Biochemist: The target is an antibiotic biosynthesis monooxygenase from an Acidimicrobiaceae bacterium: MQLIYFETVRDSHDNDDLHATAVADMRVLAEETDGFVQWRDRDEGLTYWGVVIFENEEAAVRWSTHPDHARIHNLAEGGLYASIRTIAFDSVRDKSYRDGA

The starting antibody Fv is: VH: EVQLQESGPSLVKPSQTLSLTCSVTGDSIDRRMWSWIRKFPGNKLEYMGYIQNSGDSAYHPSLKSRISITRDTSKNQYYLQLNSVTTEDTATYYCARSGLRYWGQGTSVTVSS VL: DIVLTQSPATLSVTPGDSVSLSCRASQSVSFMTHWYQQKSHESPRLLIKYADTLMSGIPSRFSGSGSGTDFTLSINSVETEDFGMYFCQQRYGDIYTFGGGTKLEIK

Folding the sequences together gives this model.
Amino acid sequence: MQLIYFETVRDSHDNDDLHATAVADMRVLAEETDGFVQWRDRDEGLTYWGVVIFENEEAAVRWSTHPDHARIHNLAEGGLYASIRTIAFDSVRDKSYRDGA
Amino acid sequence: EVQLQESGPSLVKPSQTLSLTCSVTGDSIDRRMWSWIRKFPGNKLEYMGYIQNSGDSAYHPSLKSRISITRDTSKNQYYLQLNSVTTEDTATYYCARSGLRYWGQGTSVTVSS
Amino acid sequence: DIVLTQSPATLSVTPGDSVSLSCRASQSVSFMTHWYQQKSHESPRLLIKYADTLMSGIPSRFSGSGSGTDFTLSINSVETEDFGMYFCQQRYGDIYTFGGGTKLEIK
Repeated sequence: MQLIYFETVRDSHDNDDLHATAVADMRVLAEETDGFVQWRDRDEGLTYWGVVIFENEEAAVRWSTHPDHARIHNLAEGGLYASIRTIAFDSVRDKSYRDGA
Repeated sequence: EVQLQESGPSLVKPSQTLSLTCSVTGDSIDRRMWSWIRKFPGNKLEYMGYIQNSGDSAYHPSLKSRISITRDTSKNQYYLQLNSVTTEDTATYYCARSGLRYWGQGTSVTVSS
Repeated sequence: DIVLTQSPATLSVTPGDSVSLSCRASQSVSFMTHWYQQKSHESPRLLIKYADTLMSGIPSRFSGSGSGTDFTLSINSVETEDFGMYFCQQRYGDIYTFGGGTKLEIK
């Protein structure tokens, strides 16, 4: 699996609505990408961060290089964010535990 | 193949609460965002809101005071609750995956005395 | 409130004609407009996303253009299967608004 960590920081709350739209549409694009596994995120005021998981690097690249990804990203970058950070991780172990199993 | 199916009453009286269920097969509802849309007589569409995998929901501002979208991940179902309905809420109600690529068949709801 | 006005309300054409459907927003919505087709007794079908991006499986005779407040869906050489309702939708703010629709019908 490949996990993408992402973080955005805004200078003010002036563009909360545009930020919410950009996140929602970016998430929809990920969810509709073949090999999508999960999206988890957290809004901490002016800092927004999360993770998106794909089955493999090929799926993550399909998302990150999709033309709509660039358009939505540029909509948000027009003075919306003070910083944007992403980090890609490859899984080395995957374990699940169930209560009572 | 993802399939969505709406279920619920076809007739609701004014001032009552409309409650609909969307049953999802072929996908897990806790992995994605899910939406409700309605179509009024006269072919007008309205996006009502969505629920995300955290259980948090977002709503059309005009509905915010009387709408609730919830889920039960153990049943792979999500729900629409619309309080204090009037005849203006008569519509066909659709559930859809939030990319709006996969829709249910729609369920017709009439609000009438 | 962002209001989308679609025109004309009804468009009567002969198969083989080329047509353009208009969607106008009451304020700028950037590129954030989708187009849907709905035939009788069917659910809506996404044709075009983000003003100009044709969805997979949609015939190339469909195209979209526009930015800001003025958007156009074009159908080059209408086929009999294209008759039905067409809706635009904006996705710029918290309120996702649909236009009132254009009915494409056989002359």

Where do they meet?

Structural biologist: Every structure and outcome here is a model's prediction, not a laboratory measurement. Numbering runs sequentially along each chain; H: and L: mark the binder's heavy and light chains, and unprefixed residues are the target's. The light chain faces helical stretches around Asp17–Asp25 and Asp68–Leu75. The heavy chain meets Arg27, Glu31 and the loop and strand from Phe36 to Arg40.

Biochemist: H:Arg31 hydrogen-bonds to the backbone of Phe36 and Val37. Does H:R31S enhance predicted binding?

Structural biologist: No, it is essentially unaltered, so we keep the start. Serine only grazes that patch, suggesting those bonds are dispensable.

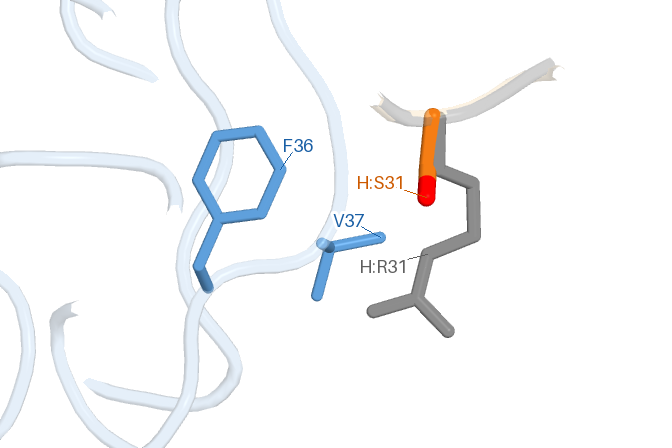
H:R31S beside Phe36 and Val37, with the old side chain gray, the new one orange and target residues blue. Dashes in these pictures mark polar contacts in a single prediction; the text goes by what most predictions agree on, which may be fewer bonds.

Biochemist: L:Tyr50 hydrogen-bonds to Asp25 and lies against Asp68 and Ile72; L:Gly93 brushes Thr21. Briefly: L:Y50K with L:G93S, and predicted binding?

Structural biologist: Severely impaired. The model cannot place this variant reliably, and either substitution could be responsible.

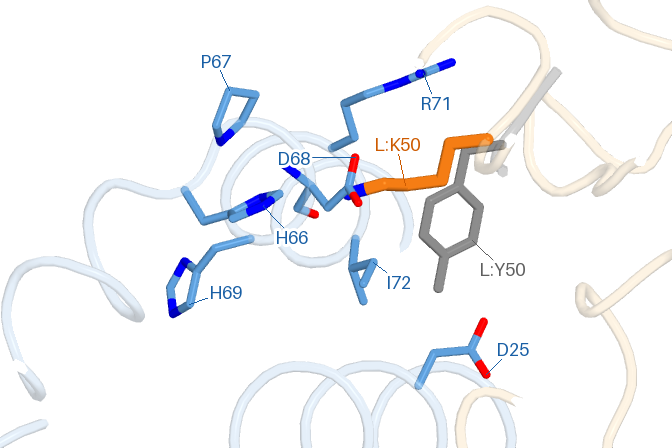
L:Y50K laid onto the earlier pose, near Asp25, Asp68, Arg71 and Ile72.

Biochemist: H:Arg32 rests on Glu31 and Phe36, hydrogen-bonding to Glu31's backbone. True or false: H:R32K is predicted to outperform the working design.

Structural biologist: False, they tie, and it is not adopted. Lysine loses the hydrogen bond but keeps the packing, so either long, positive side chain seems to serve.

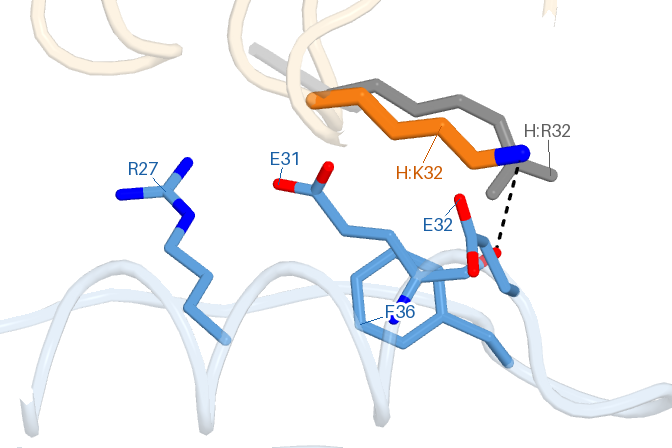
H:R32K near Glu31 and Phe36.

Biochemist: H:R32D replaces that same arginine, and L:F31Y replaces a ring touching Arg71 and Leu75. Is predicted binding up, down or flat?

Structural biologist: Far down, with no dependable pose. Aspartate might repel Glu31 and Glu32, but the added hydroxyl cannot be excluded.

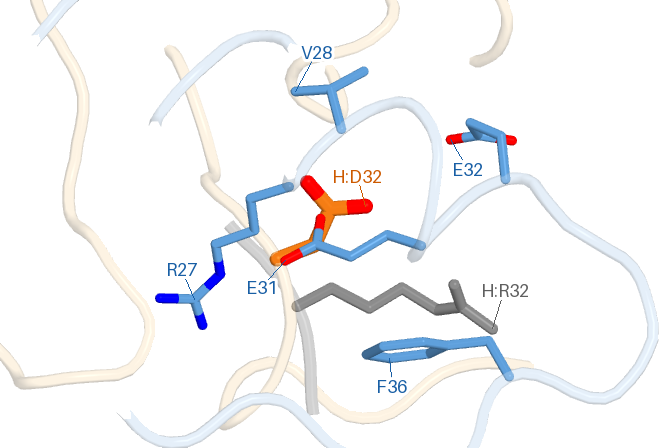
H:R32D laid onto the earlier pose, near Glu31, Glu32 and Phe36.

Biochemist: H:R31V removes the arginine on Val37, and L:Y92F alters a ring against Leu18. Does predicted recognition improve?

Structural biologist: Yes, and this becomes the working design. L:Phe92 keeps the Leu18 contact and a backbone hydrogen bond to Thr21, while H:Val31 only skims Phe36 and Val37. The contacts do not explain the gain.

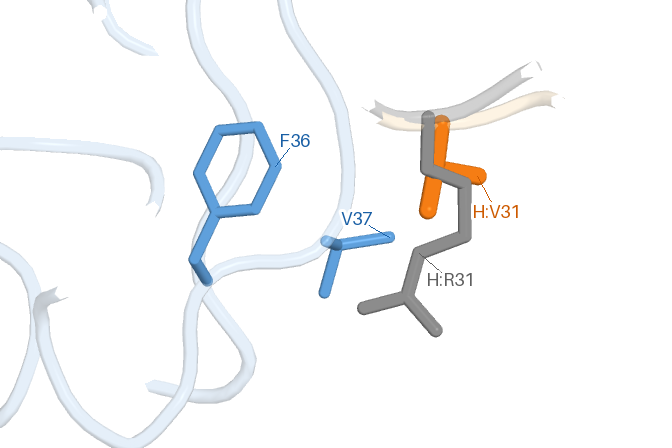
H:R31V beside Phe36 and Val37.

Biochemist: L:Met32 sits against Thr21, Asp25 and Leu75. Could L:M32F boost binding, paired with H:R32K at the Glu31 contact?

Structural biologist: Yes, the model expects a boost, and both carry forward. Lysine retains arginine's contacts. Phenylalanine meets methionine's partners, while L:Phe31 gains Ile72 and L:Phe92 gains Asp17 and Thr21. Tighter packing may outweigh the lost salt bridges from H:Arg97 to Glu32 and L:Arg91 to Asp25.

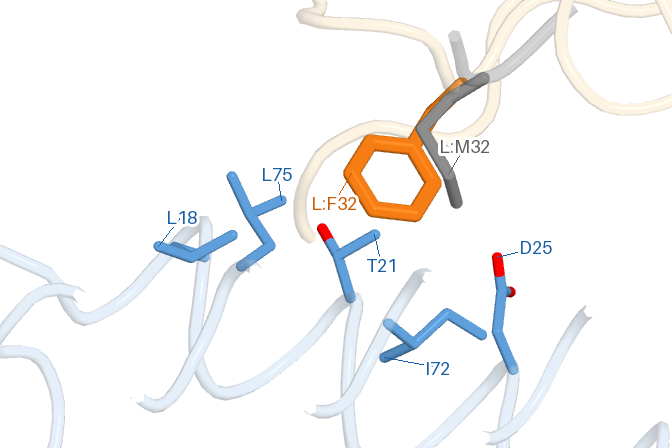
L:M32F among Thr21, Asp25, Ile72 and Leu75.

Biochemist: H:Ser54 hardly reaches Arg40. Does H:S54T enhance predicted binding?

Structural biologist: Yes, and it joins the working design. Threonine's contact is just as faint, so the reason is unclear.

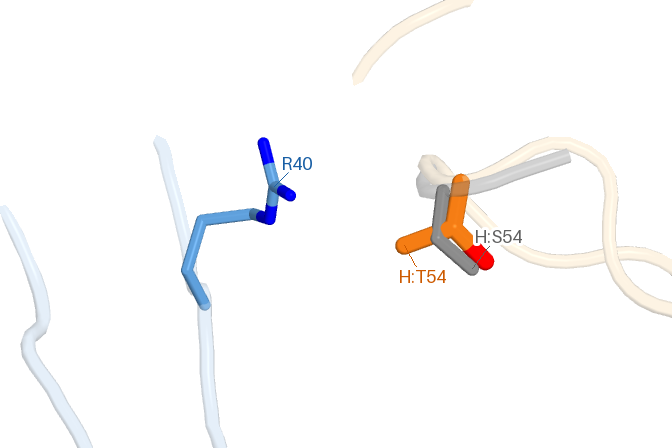
H:S54T near Arg40.

Biochemist: H:Ile29 makes no consistent target contact. What is the forecast for H:I29V?

Structural biologist: No real effect, so isoleucine stays. Valine also sits off the interface, although nearby H:Val31 loses the packing it now has on Phe36 and Gln38.

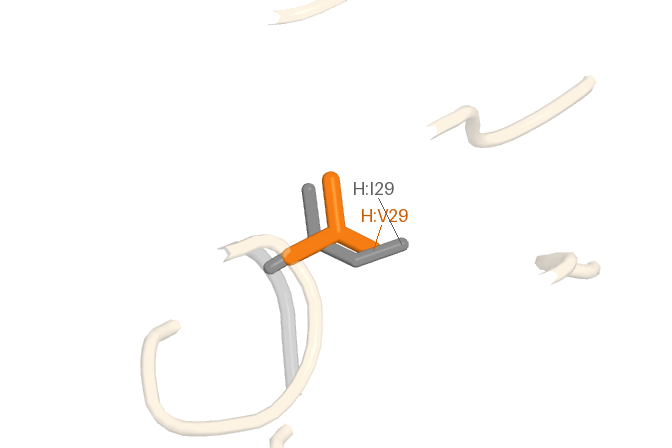
H:I29V, with no target residue close enough to draw.

Biochemist: L:Phe31 covers Arg71, Ile72 and Leu75. True or false: L:F31N should beat the working design in the model.

Structural biologist: False, it falls far short. Asparagine scarcely reaches Arg71 and Leu75, and a new hydrogen bond from L:Thr53 to Arg71 does not compensate. This patch probably needs a broad nonpolar face.

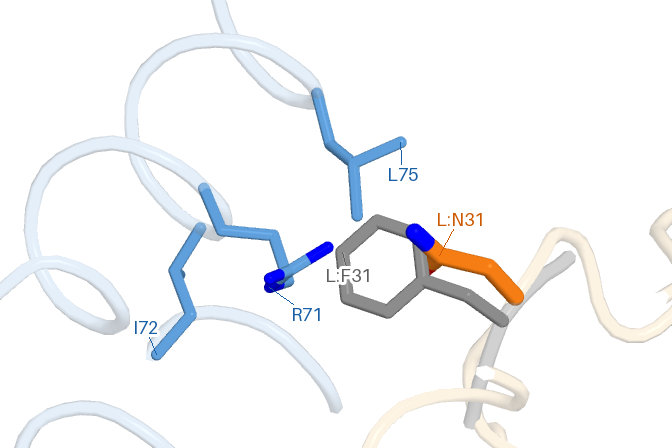
L:F31N beside Arg71, Ile72 and Leu75.

Biochemist: H:Gln52 hydrogen-bonds to Arg27, while H:Leu100 has no regular partner on the target. Which way does predicted binding go with H:Q52D and H:L100F?

Structural biologist: Down. Aspartate forms no salt bridge with Arg27, perhaps being too short, and H:Met33 loses its packing on Glu31. H:Phe100 finds no steady contact but could still share the blame.

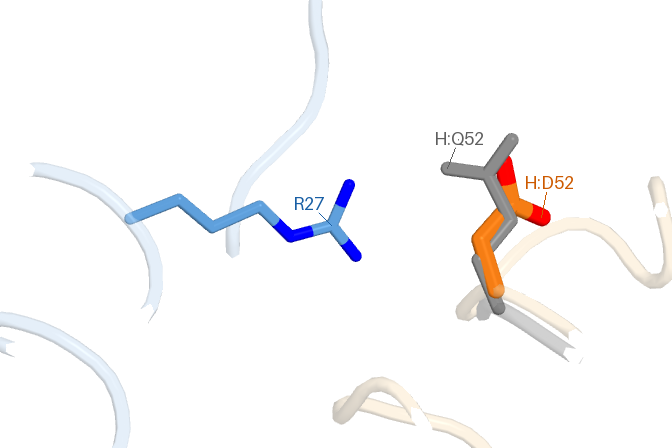
H:Q52D near Arg27.

Biochemist: H:Val31 touches Phe36 and Gln38; L:Tyr50 engages Asp25, Asp68 and Arg71. Do H:V31I and L:Y50W improve modelled recognition?

Structural biologist: No, it worsens sharply. Tryptophan keeps the hydrogen bonds and adds packing on Arg71 and Ile72, but isoleucine loses Gln38, H:Met33 lets go of Glu31, and H:Asn53 loses its bond to Gln38. Either larger side chain might unseat the heavy chain.

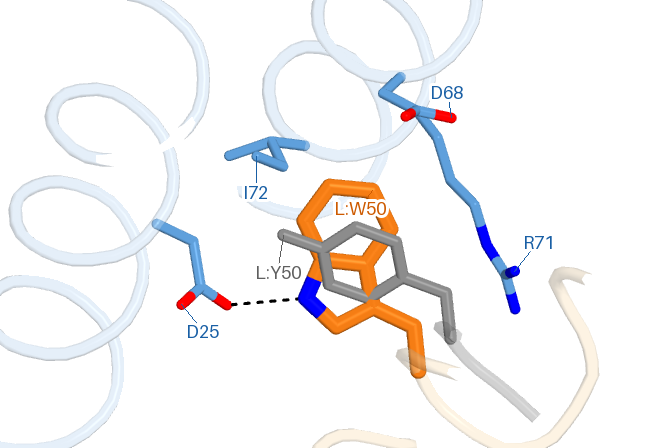
L:Y50W among Asp25, Asp68, Arg71 and Ile72.

Biochemist: H:K32I replaces the lysine on Glu31 and Phe36, and L:Y50N the tyrosine on Asp25 and Asp68. Could they boost binding?

Structural biologist: No, a large drop is predicted, with no trustworthy pose. Losing the positive charge, the ring or both could explain it.

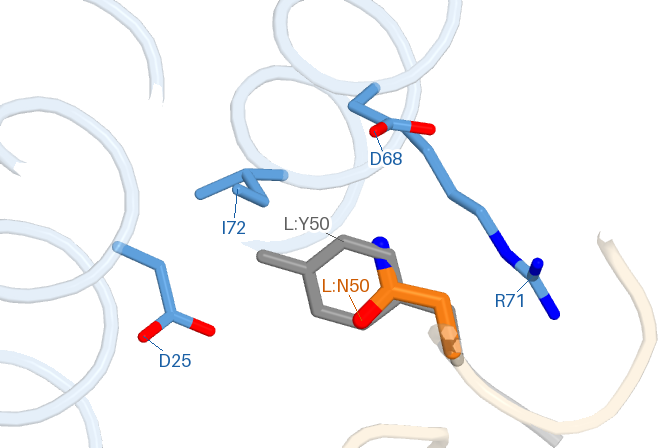
L:Y50N laid onto the earlier pose, near Asp25, Asp68, Arg71 and Ile72.

Biochemist: L:Phe32 contacts Thr21, Asp25 and Leu75. Is predicted binding enhanced by reverting it with L:F32M?

Structural biologist: No, diminished. Methionine keeps those partners and the L:Arg91 salt bridge returns, but L:Phe31 slips off Ile72. This isolates the ring's value and suggests it drove the earlier paired gain.

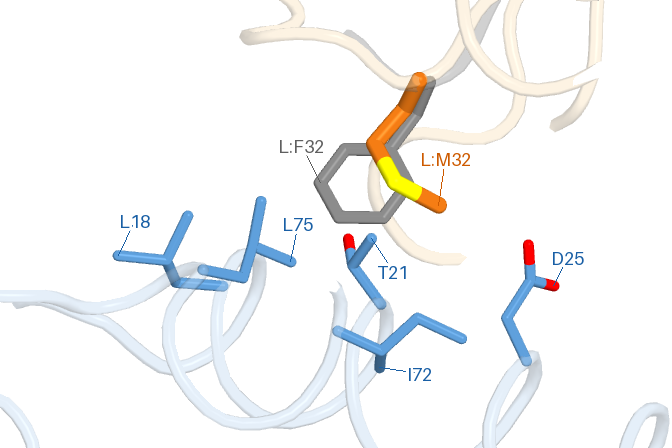
L:F32M among Thr21, Asp25, Ile72 and Leu75.

Biochemist: L:Gly93 now hydrogen-bonds to Thr21 through its backbone. What does L:G93T do to predicted binding?

Structural biologist: It impairs it greatly. The Thr21 bond shifts to L:Phe92, which loses Asp17, and L:Phe31 leaves Ile72. Glycine probably allows a close approach or a backbone shape that threonine cannot.

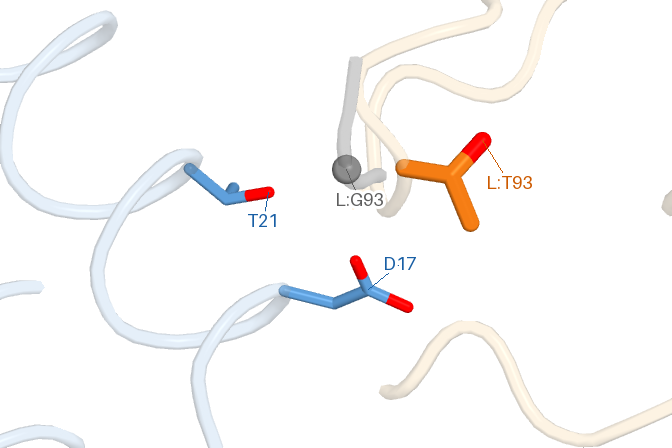
L:G93T beside Asp17 and Thr21.

Biochemist: Back to L:Tyr50, lying against Asp25 and Asp68. True or false: L:Y50R is expected to outperform the working design.

Structural biologist: False, by a wide margin. Arginine forms salt bridges with both aspartates, yet packing on Phe36, Glu31 and Ile72 is lost elsewhere. Tyrosine's particular shape seems to matter more than complementary charge.

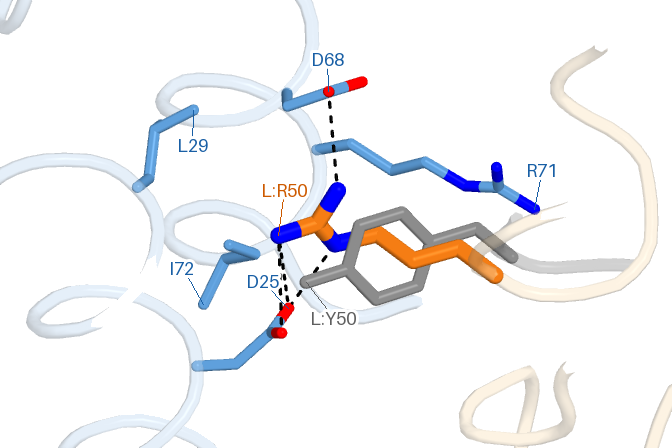
L:Y50R among Asp25, Asp68, Arg71 and Ile72.

Biochemist: L:Phe92 lies along Asp17, Leu18 and Thr21. Up, down or flat in the prediction after L:F92Y?

Structural biologist: Flat, so phenylalanine stays. Tyrosine makes the same contacts. The hydroxyl seems immaterial, hinting that H:R31V supplied the earlier joint gain.

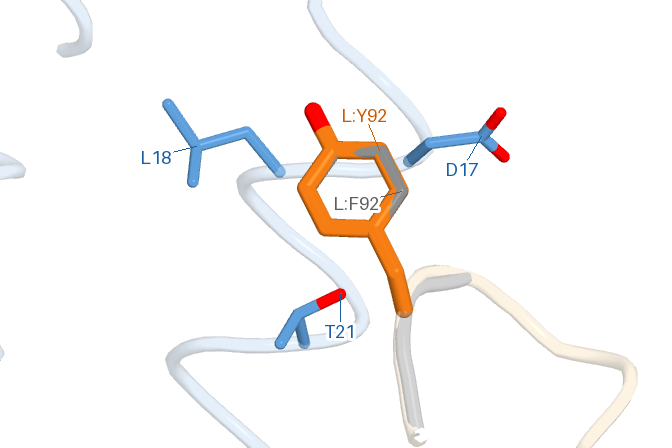
L:F92Y beside Asp17, Leu18 and Thr21.

Biochemist: L:F32L replaces the ring on Thr21, Asp25 and Leu75. Does computed recognition improve?

Structural biologist: No, it worsens. Leucine misses Asp25, L:Phe31 loses Ile72, and L:Phe92 loses Thr21. As with methionine, the L:Arg91 salt bridge returns without rescuing it. Hydrophobicity alone appears insufficient.

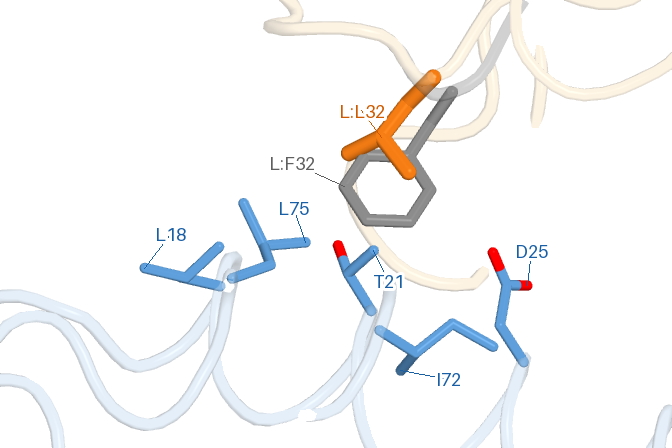
L:F32L among Thr21, Asp25, Ile72 and Leu75.

Biochemist: Which design is best overall?

Structural biologist: The one carrying H:R31V, H:R32K, H:S54T, L:M32F and L:Y92F. It has a confidently modelled interface and far better predicted binding than the start: VH: EVQLQESGPSLVKPSQTLSLTCSVTGDSIDVKMWSWIRKFPGNKLEYMGYIQNTGDSAYHPSLKSRISITRDTSKNQYYLQLNSVTTEDTATYYCARSGLRYWGQGTSVTVSS VL: DIVLTQSPATLSVTPGDSVSLSCRASQSVSFFTHWYQQKSHESPRLLIKYADTLMSGIPSRFSGSGSGTDFTLSINSVETEDFGMYFCQQRFGDIYTFGGGTKLEIK

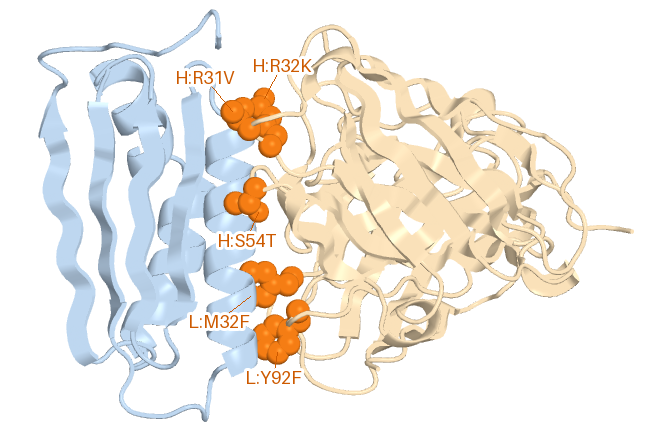
The final complex, target pale blue and binder pale orange, with side chains that differ from the start as orange spheres.

Biochemist: So what does this target want?

Structural biologist: The predictions favor aromatic rings against its helices: L:Phe31 over Ile72 and Leu75, L:Phe32 by Thr21 and Asp25, L:Tyr50 between Asp25 and Asp68, and phenylalanine or tyrosine at L:92, with L:Gly93 beside it. L:Lys49 and L:Asp52 form salt bridges with Asp68 and Arg71, though neither is varied.

On the heavy chain, they favor valine at H:31, lysine or arginine at H:32 near Glu31, and threonine at H:54. H:Met33, H:Gln52 and H:Asn53 hold Arg27.

They argue against shrinking the rings at L:31 and L:32, adding a side chain at L:93, or replacing L:Tyr50, even to gain salt bridges. Variants without a positive charge at H:32 also fare badly, though each carries another substitution.